The binder in this run, a 92-residue helical miniprotein, covered a patch of a bacterial YHS domain-containing protein made of two helical stretches and the loops beside them. The patch offered a mixture of aromatic, small, polar and basic side chains.

Target sequence: MKLTILRLTIFALFSVTTAFAQQSTVFAPSGKAIRGYDPVAYFTEGKPVQGDSTLSYNYQGANWYFATAQNRDAFKAEPEKYAPQYGGYCAYGTSQGHKAPTEADAWTIENGKLYFNYNKKVQTLWNKDRPGNIQKANTNWPAIKDKDGH

Starting binder sequence: MEEVYEALEEYRDRFSRRTYSRLERLVRAAENGAELEELLDAAEELVKSMSDEEAEAFKEMKKELGDNMPEKLRFAFNYMLWEIEDRERAQQ

A model of the two together, with the target as the first chain:
């Protein structure tokens, strides 16, 4: 009836608005994937290492930077091995259904996969139940990967 | 959000008037689309001002609610739980 039609119209308008808010699947502020930090170095050196803008590789619509040509070549050969989960967006946020930015120093590696968090404080929430949070994030990611990440 | 407001009303007497008002404002800010950073800053300040009794009440309320809330508020509430637990560890 009239209320039902109004609710459907509002729902459809909301859906159209969501479609206009397309966003990159990769967290790439200023066009630099994961703030320009080398994703391979997290595995090989166990710390954040800033990449060199002259050593880059385009992957999933974003520019990834590397500290060495060796790291770039390793990433190019096996991007799924080194690219962070959830496009480098906050893993805890993803487990809650929300796409959020990350800080380079808030990372974890679990079962050979790289994860980032909003900051080190949120990282402690992530760490309280990594397996459970990973399961939730894996379930949520397909539906949110193209949403506005604010 | 109906479940969140119902839980707030159920636990109203467990919070001081100021704490309840601030908690309600945080919930409304989340509902109205406030940025995540704003919500987390408010959440941190709110926990700092809670008595131990109020912190326990919040933990009980959140346990009853579970994850039945929109994603941004869920993030903020779980952040508050972490702040409370961290405070409790520091008191040992």
């Amino acid at each position: 009836m009239k209320l039902t039609i109004l609710r459907l119209t509002i729902f459809a308008l909301f859906s159209v608005t969501t479609a206009f808010a397309q966003q990159s699947t990769v967290f790439a502020p200023s066009g630099k994937a994961i703030r320009g930090y080398d994703p391979v170095a997290y595995f090989t050196e166990g710390k954040p290492v800033q990449g060199d803008s002259t050593l880059s590789y385009n992957y999933q619509g974003a520019n990834w930077y590397f500290a060495t040509a060796q790291n770039r070549d390793a990433f190019k050969a096996e991007p799924e091995k080194y690219a962070p989960q959830y496009g480098g967006y906050c893993a805890y946020g993803t487990s809650q259904g929300h796409k959020a930015p990350t800080e380079a120093d808030a990372w974890t590696i679990e079962n050979g996969k790289l994860y980032f968090n909003y900051n080190k404080k949120v990282q402690t929430l992530w760490n309280k139940d990594r397996p459970g949070n990973i399961q939730k994030a894996n379930t949520n990611w397909p539906a949110i990967k193209d949403k506005d990440g604010h | 959000m109906e479940e969140v407001y119902e839980a707030l009303e159920e636990y109203r007497d467990r919070f001081s008037r100021r704490t309840y008002s601030r908690l309600e404002r945080l919930v409304r800010a989340a509902e109205n689309g406030a940025e995540l950073e704003e919500l987390l800053d408010a959440a941190e300040e709110l926990v700092k001002s809670m008595s131990d009794e109020e912190a326990e009440a919040f933990k009980e309320m959140k346990k009853e609610l579970g994850d039945n809330m929109p994603e941004k508020l869920r993030f903020a509430f779980n952040y508050m739980l972490w702040e409370i637990e961290d405070r409790e560890r520091a008191q040992q």

Every structure and binding outcome here was predicted by computation, and none was measured in an assay. In each round, one replacement was made in the parent, the best design up to that point, and the variant was compared with it.

## Round 1: L36I

Note on L36I: it improved predicted affinity for the target. The starting design could not be placed on the target with confidence, whereas the variant took up a defined position, with Ile36 in the binder's third helix resting against the target's loop residue His98.

Isoleucine is the same size as leucine but branches closer to the backbone, and that shape may have fitted the loop better. With no reliable earlier pose to compare, this remained a guess. The variant became the parent.

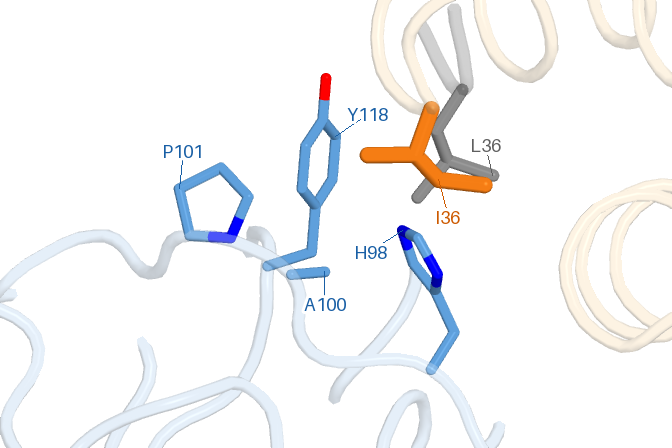
L36I near target His98, Ala100, Pro101 and Tyr118, with the old side chain in gray, the new one in orange and the target's residues in blue. These views use one predicted model apiece and draw its polar contacts as dashes; the text counts only contacts that most of the models share.

## Round 2: D67G

Carrying D67G, the binder formed a predicted interaction far weaker than the parent's. Asp67 lay in a binder loop and only grazed the target's Lys136. With glycine there, the complex no longer had a reliable arrangement.

So faint a contact did not explain so large a loss. Glycine may have loosened the loop leading toward the binder's fifth helix. Asp67 was kept.

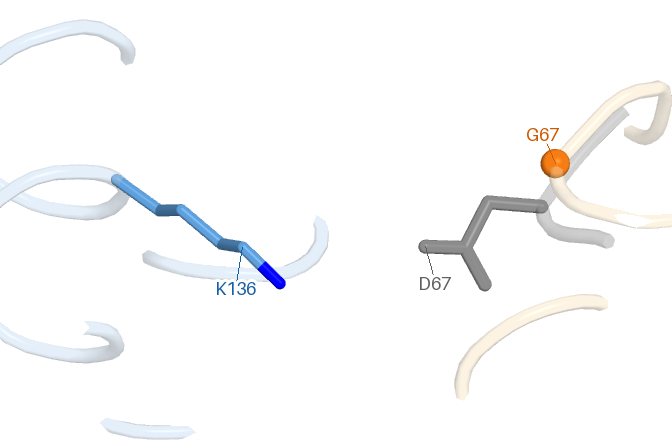
D67G beside target Lys136, with the variant laid onto the parent's pose.

## Round 3: F75W

Predicted binding by the F75W variant trailed the parent's by a wide margin. Phe75, in the fifth helix, had nestled among the target's Tyr92, Gly93, Gln96 and Val122. The tryptophan variant could not be positioned with any certainty.

A glycine in a target helix can leave a hollow for a flat ring to lie in. This one seemed to accommodate a phenyl ring, while the larger indole probably did not fit. Phe75 stayed.

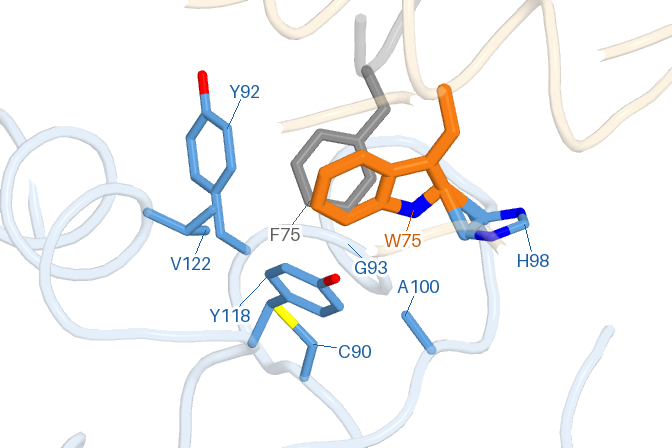
F75W among target Cys90, Tyr92, Gly93, His98, Ala100, Tyr118 and Val122.

## Round 4: W82D

The sequence containing W82D was predicted to bind the target much more tightly. Trp82, further along the fifth helix, had leaned on the target's Lys121, Thr124 and Leu125. Aspartate still touched Leu125 and formed salt bridges with Lys121 and Lys128.

The surrounding contacts shifted too. The binder's Asp86 gained salt bridges to the same lysines, while its Glu44 lost the one to Lys121 and its Glu85 the one to Lys128. Binder Lys72 also reached target His150. This basic face of the target apparently preferred a compact carboxylate to a large aromatic ring. W82D was carried forward.

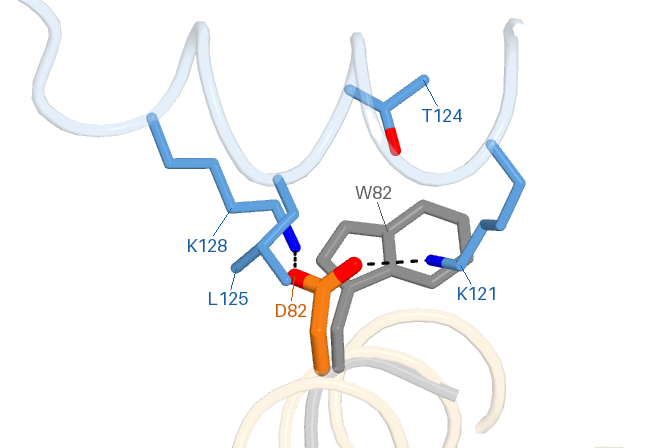
W82D facing target Lys121, Thr124, Leu125 and Lys128.

## Round 5: E71P

Per the model, E71P greatly enhanced recognition of the target. Glu71, near the start of the fifth helix, had lain against the target's Gly97 and His98, and proline met the same residues. The new contact appeared elsewhere, between binder Phe75 and target Cys90.

Proline is well tolerated in the first turn of a helix, where its backbone needs no amide hydrogen. It may have stiffened that turn and offered the target loop a compact, uncharged surface, letting Phe75 settle further in. The new parent held L36I, W82D and E71P.

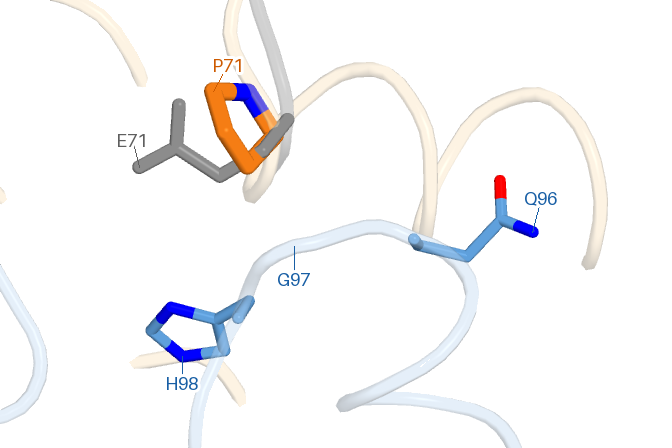
E71P next to target Gln96, Gly97 and His98.

## Round 6: P71D

In silico, the P71D variant's affinity declined steeply relative to the parent. Aspartate touched the target's Gly97 and His98 just as proline had, so the contacts alone did not account for the drop.

Both acidic residues had now done much worse than proline here. Loss of the rigid ring, or the cost of holding a charge against the loop without a salt bridge, could have been responsible. Pro71 was retained.

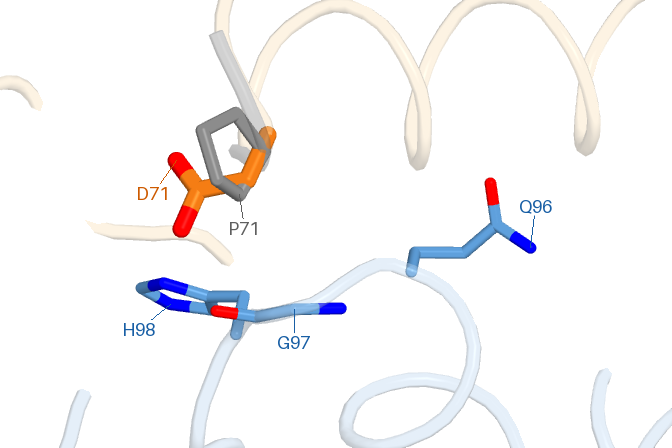
P71D next to target Gln96, Gly97 and His98.

## Round 7: I36Y

Note on I36Y: it sharply weakened predicted affinity. Ile36 had sat against the target's His98, but with tyrosine the binder lost its well-defined placement.

The long, rigid phenol may have been too much for the space beside the target loop. Since leucine had also given an uncertain pose, shape appeared to matter as well as size. The parent kept Ile36.

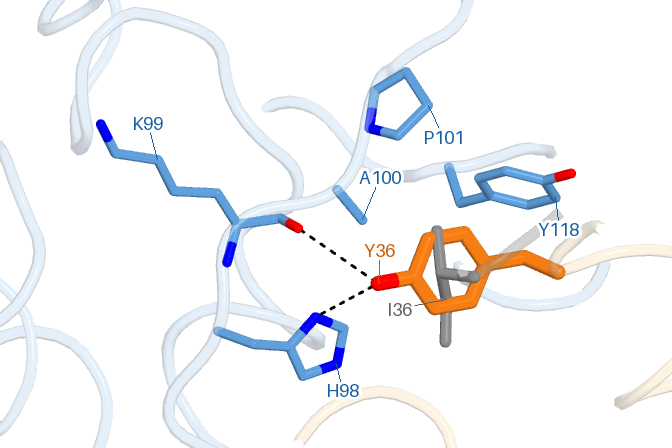
I36Y near target His98, Lys99, Ala100, Pro101 and Tyr118.

## Round 8: K72N

Carrying K72N, the binder formed a modelled interaction that roughly matched the parent's. Lys72, in the fifth helix, had touched the target's His98, and asparagine did likewise.

Neither the positive charge nor the length of lysine seemed necessary for this contact. With no clear gain, the parent was left as it was.

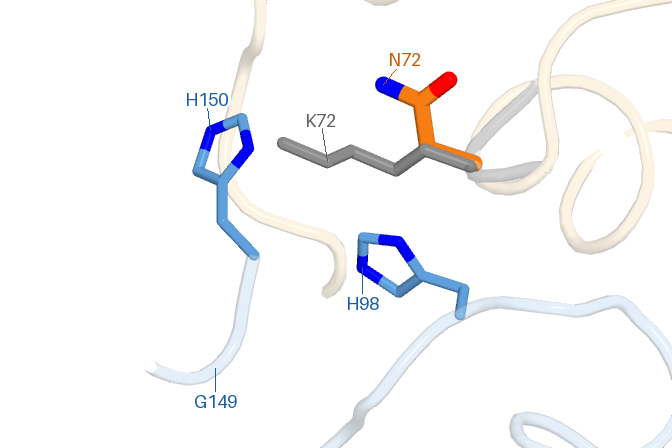
K72N near target His98, Gly149 and His150.

## Round 9: F75I

Computed binding by the F75I variant fell far behind the parent's. Phe75 had reached the target's Cys90, Tyr92, Gly93, Gln96 and Val122. Isoleucine kept Tyr92 and Gln96 and picked up His98, but let go of Cys90, Gly93 and Val122.

New hydrogen bonds ran from binder Arg74, Asn78 and Asp82 to target Gln96, Tyr92 and Thr124, respectively. Meanwhile Pro71 left target His98, and Gln96 lost its nonpolar contact with Arg74 and its hydrogen bond to Asn78. A shorter, branched side chain probably could not fill the hollow, and the new polar contacts did not compensate. The replacement was dropped.

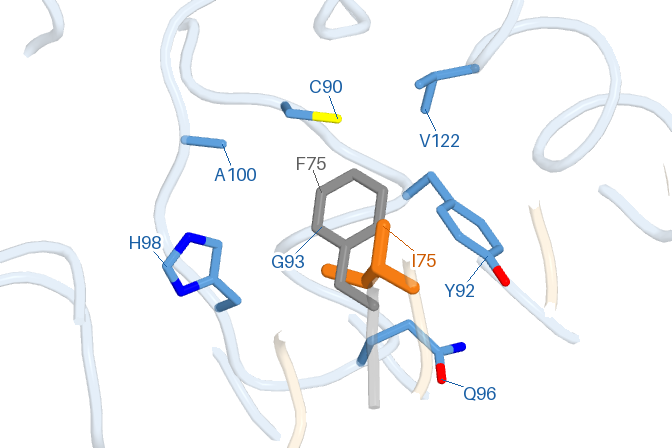
F75I among target Cys90, Tyr92, Gly93, Gln96, His98, Ala100 and Val122.

## Round 10: N78Y

The sequence containing N78Y bound the target more loosely in the prediction. Asn78, one helical turn beyond Phe75, had made a hydrogen bond to the target's Gln96. Tyrosine instead lay against Tyr92 and Gln96 without that bond.

Binder Pro71 also lost target His98, and binder Asp86 lost its salt bridge to Lys128. Changes toward both ends of the helix suggested that the bulky ring had nudged it out of place. Asn78 stayed.

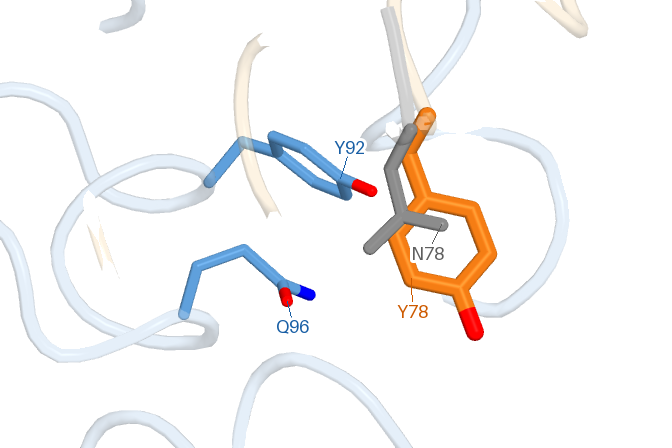
N78Y beside target Tyr92 and Gln96.

## Round 11: I36F

Per the model, I36F severely impaired recognition of the target. Where isoleucine had touched His98, phenylalanine extended to the target's Ala100 and Tyr118 as well.

The wider contact did not explain the loss. Together with the tyrosine result, it suggested that an aromatic ring here came at a cost, perhaps by crowding the target loop or the binder's own helices. Ile36 was kept.

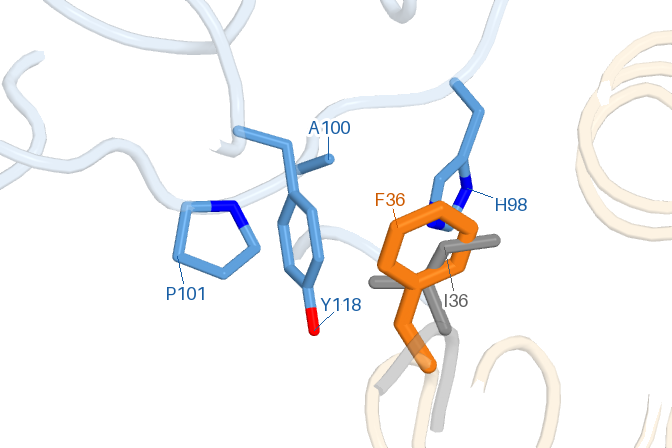
I36F near target His98, Ala100, Pro101 and Tyr118.

## Round 12: Y79W

In silico, the Y79W variant's affinity slipped below the parent's. Tyr79, in the fifth helix, had rested on the target's Lys121 and Val122. Tryptophan kept only Lys121.

The broader ring may have been unable to lie along the lysine's hydrocarbon stem and reach the valine at once, giving up a useful hydrophobic contact. Tyr79 remained.

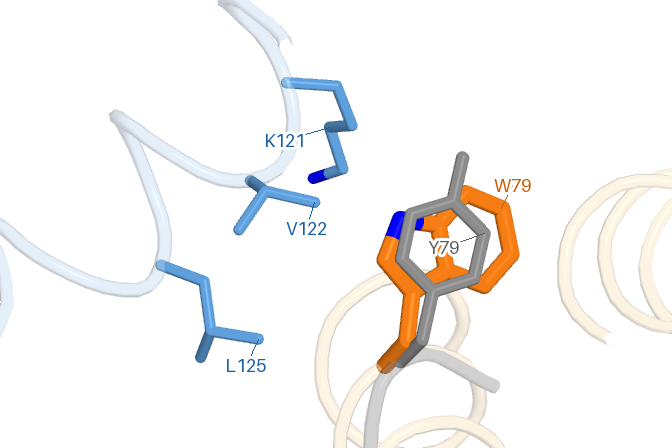
Y79W against target Lys121, Val122 and Leu125.

## Round 13: L40Y

Note on L40Y: it greatly reduced predicted affinity. Leu40, in the third helix, had leaned against the target's Tyr118. Tyrosine preserved that contact and added a hydrogen bond to target Asn119, but binder Phe75 lost touch with Gln96.

The larger side chain may have disturbed the seating of the fifth helix, at a price the hydrogen bond could not repay. The parent kept Leu40.

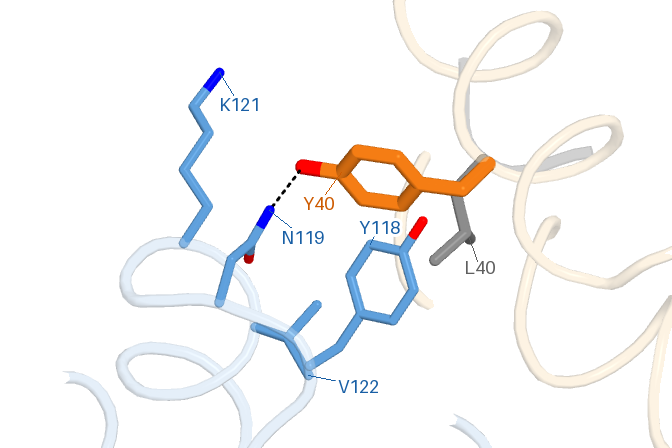
L40Y near target Tyr118, Asn119, Lys121 and Val122.

## Round 14: F75H

Carrying F75H, the binder formed a weaker predicted interaction than the parent did. Histidine retained the target's Tyr92 and Gln96 and made a hydrogen bond to His98, but gave up Cys90, Gly93 and Val122. Binder Ile36 gained contact with target His150, and Lys72 bonded to that residue's backbone.

The loss was milder than with isoleucine or tryptophan, perhaps because histidine is a flat ring fairly close to phenylalanine in size. Being smaller and polar, it still seemed a poorer match for the hollow. Phe75 was retained.

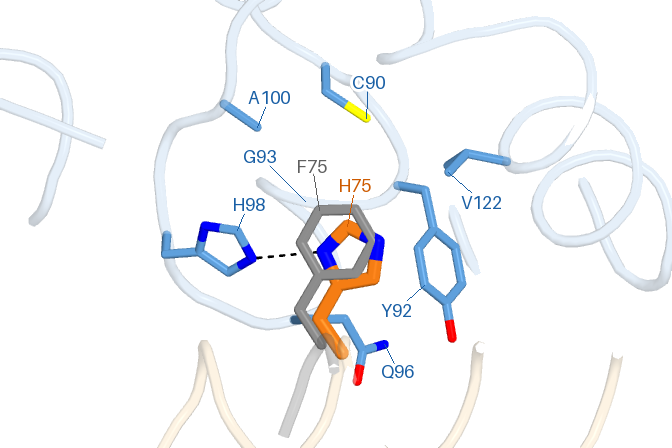
F75H among target Cys90, Tyr92, Gly93, Gln96, His98, Ala100 and Val122.

## Round 15: P71V

Modelled binding by the P71V variant was far poorer than the parent's. Proline had sat against the target's Gly97 and His98, whereas valine left the binder without a dependable pose.

Valine is small and nonpolar too, so removing a charge could not by itself explain proline's advantage over glutamate and aspartate. The ring's shape or its restraint of the backbone was the likelier reason. Pro71 stayed.

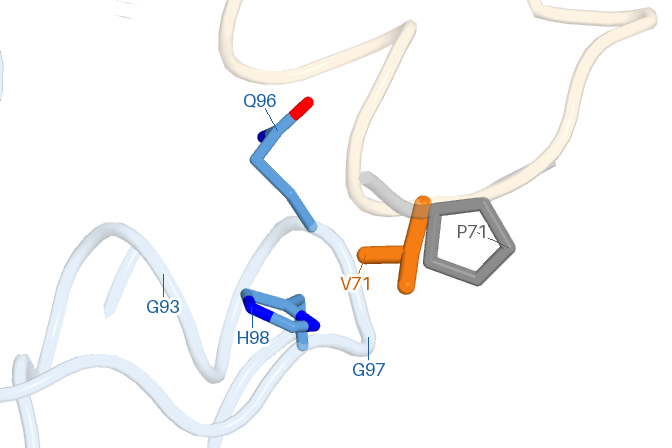
P71V near target Gly93, Gln96, Gly97 and His98, with the variant laid onto the parent's pose.

## Round 16: E37L

The sequence containing E37L was expected to hold the target less tightly. Glu37, in the third helix, had lain against the target's Tyr118, which leucine only brushed.

Glutamate can present its methylene groups to an aromatic ring while leaving its charge in water. Branched leucine apparently reached the ring less well, despite being more hydrophobic. Glu37 was kept.

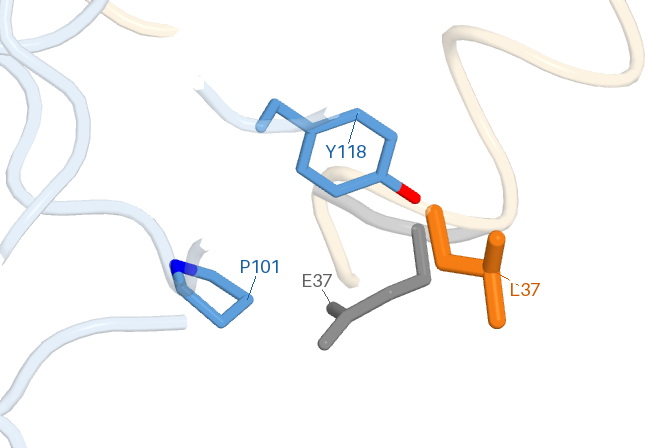
E37L near target Pro101 and Tyr118.

## Round 17: D82Q

Per the model, D82Q impaired recognition of the target. Asp82 had formed salt bridges with the target's Lys121 and Lys128. Glutamine touched Thr124 and Leu125 and made a hydrogen bond to Lys128, but could offer no charge.

Binder Asp86 lost its bridge to Lys128 and Phe75 lost Gln96, while Asn78 and Tyr79 gained hydrogen bonds to target Tyr92 and Asn119, respectively. With both tryptophan and glutamine behind aspartate, negative charge looked like the useful feature, though short length may also have helped. Asp82 remained.

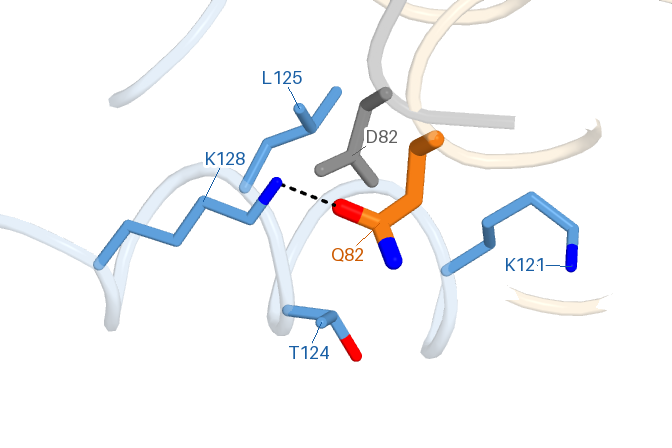
D82Q facing target Lys121, Thr124, Leu125 and Lys128.

## Round 18: D86Y

In silico, the D86Y variant's affinity dropped far below the parent's. Asp86, late in the fifth helix, had paired with the target's Lys121 and Lys128. Tyrosine found no lasting contact with the target.

Binder Asp82 also lost its salt bridge to Lys121, which paired with binder Glu44 again. The two aspartates seemed to work together, so that removing one unsettled the other. The replacement was not kept.

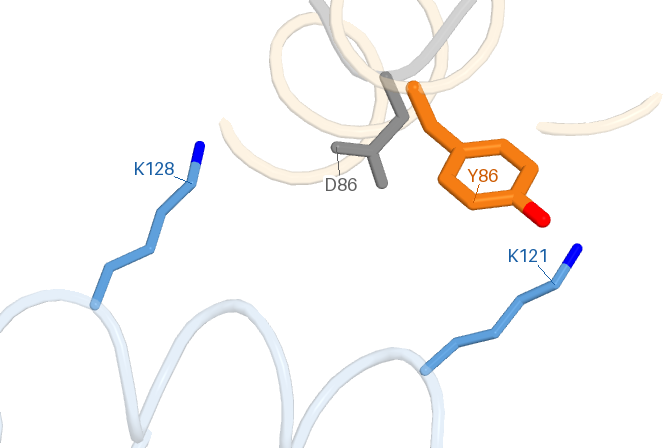
D86Y near target Lys121 and Lys128.

## The resulting design

The best design was the parent established in round 5, carrying L36I, E71P and W82D. Its predicted binding was far better than that of the starting design, and its interface was modelled with confidence.

Final binder sequence: MEEVYEALEEYRDRFSRRTYSRLERLVRAAENGAEIEELLDAAEELVKSMSDEEAEAFKEMKKELGDNMPPKLRFAFNYMLDEIEDRERAQQ

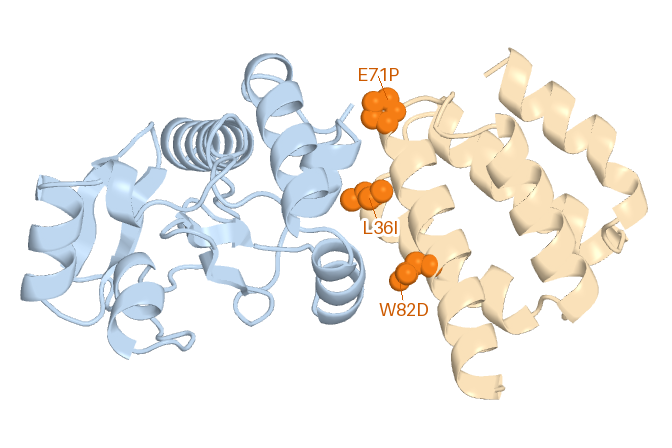
The whole final complex, with the target in pale blue, the binder in pale orange and the side chains that differ from the start as orange spheres.

## What this target wanted from a binder

The predictions favored a helix that laid a phenyl ring into the target's hollow and presented acids to its lysines. Binder Phe75 sat among target Cys90, Tyr92, Gly93, Gln96 and Val122, where larger, branched and polar alternatives all fared worse. Asp82 and Asp86 paired with target Lys121 and Lys128. Between these sites, the models preferred a small hydrogen-bonding Asn78 at target Gln96 and Tyr79 across Lys121 and Val122. Binder Arg74 bonded to the backbone of Gln96 and Glu83 bridged to Lys121, but neither was varied.

At the target's Gly97 and His98, the predictions favored proline at binder position 71, while position 72 accepted lysine or asparagine. On the third helix they favored Ile36 against target His98, with Glu37 and Leu40 against Tyr118.

The changes to avoid, by these predictions, were aromatic rings at binder positions 36, 40, 78, 82 and 86, tryptophan at 75 or 79, leucine at 36 or 37, glycine at loop position 67, and loss of Pro71 or of either lysine-facing aspartate. Extra contacts or a new hydrogen bond often accompanied weaker predicted binding, particularly when the fit of Phe75 or the salt bridges was disturbed.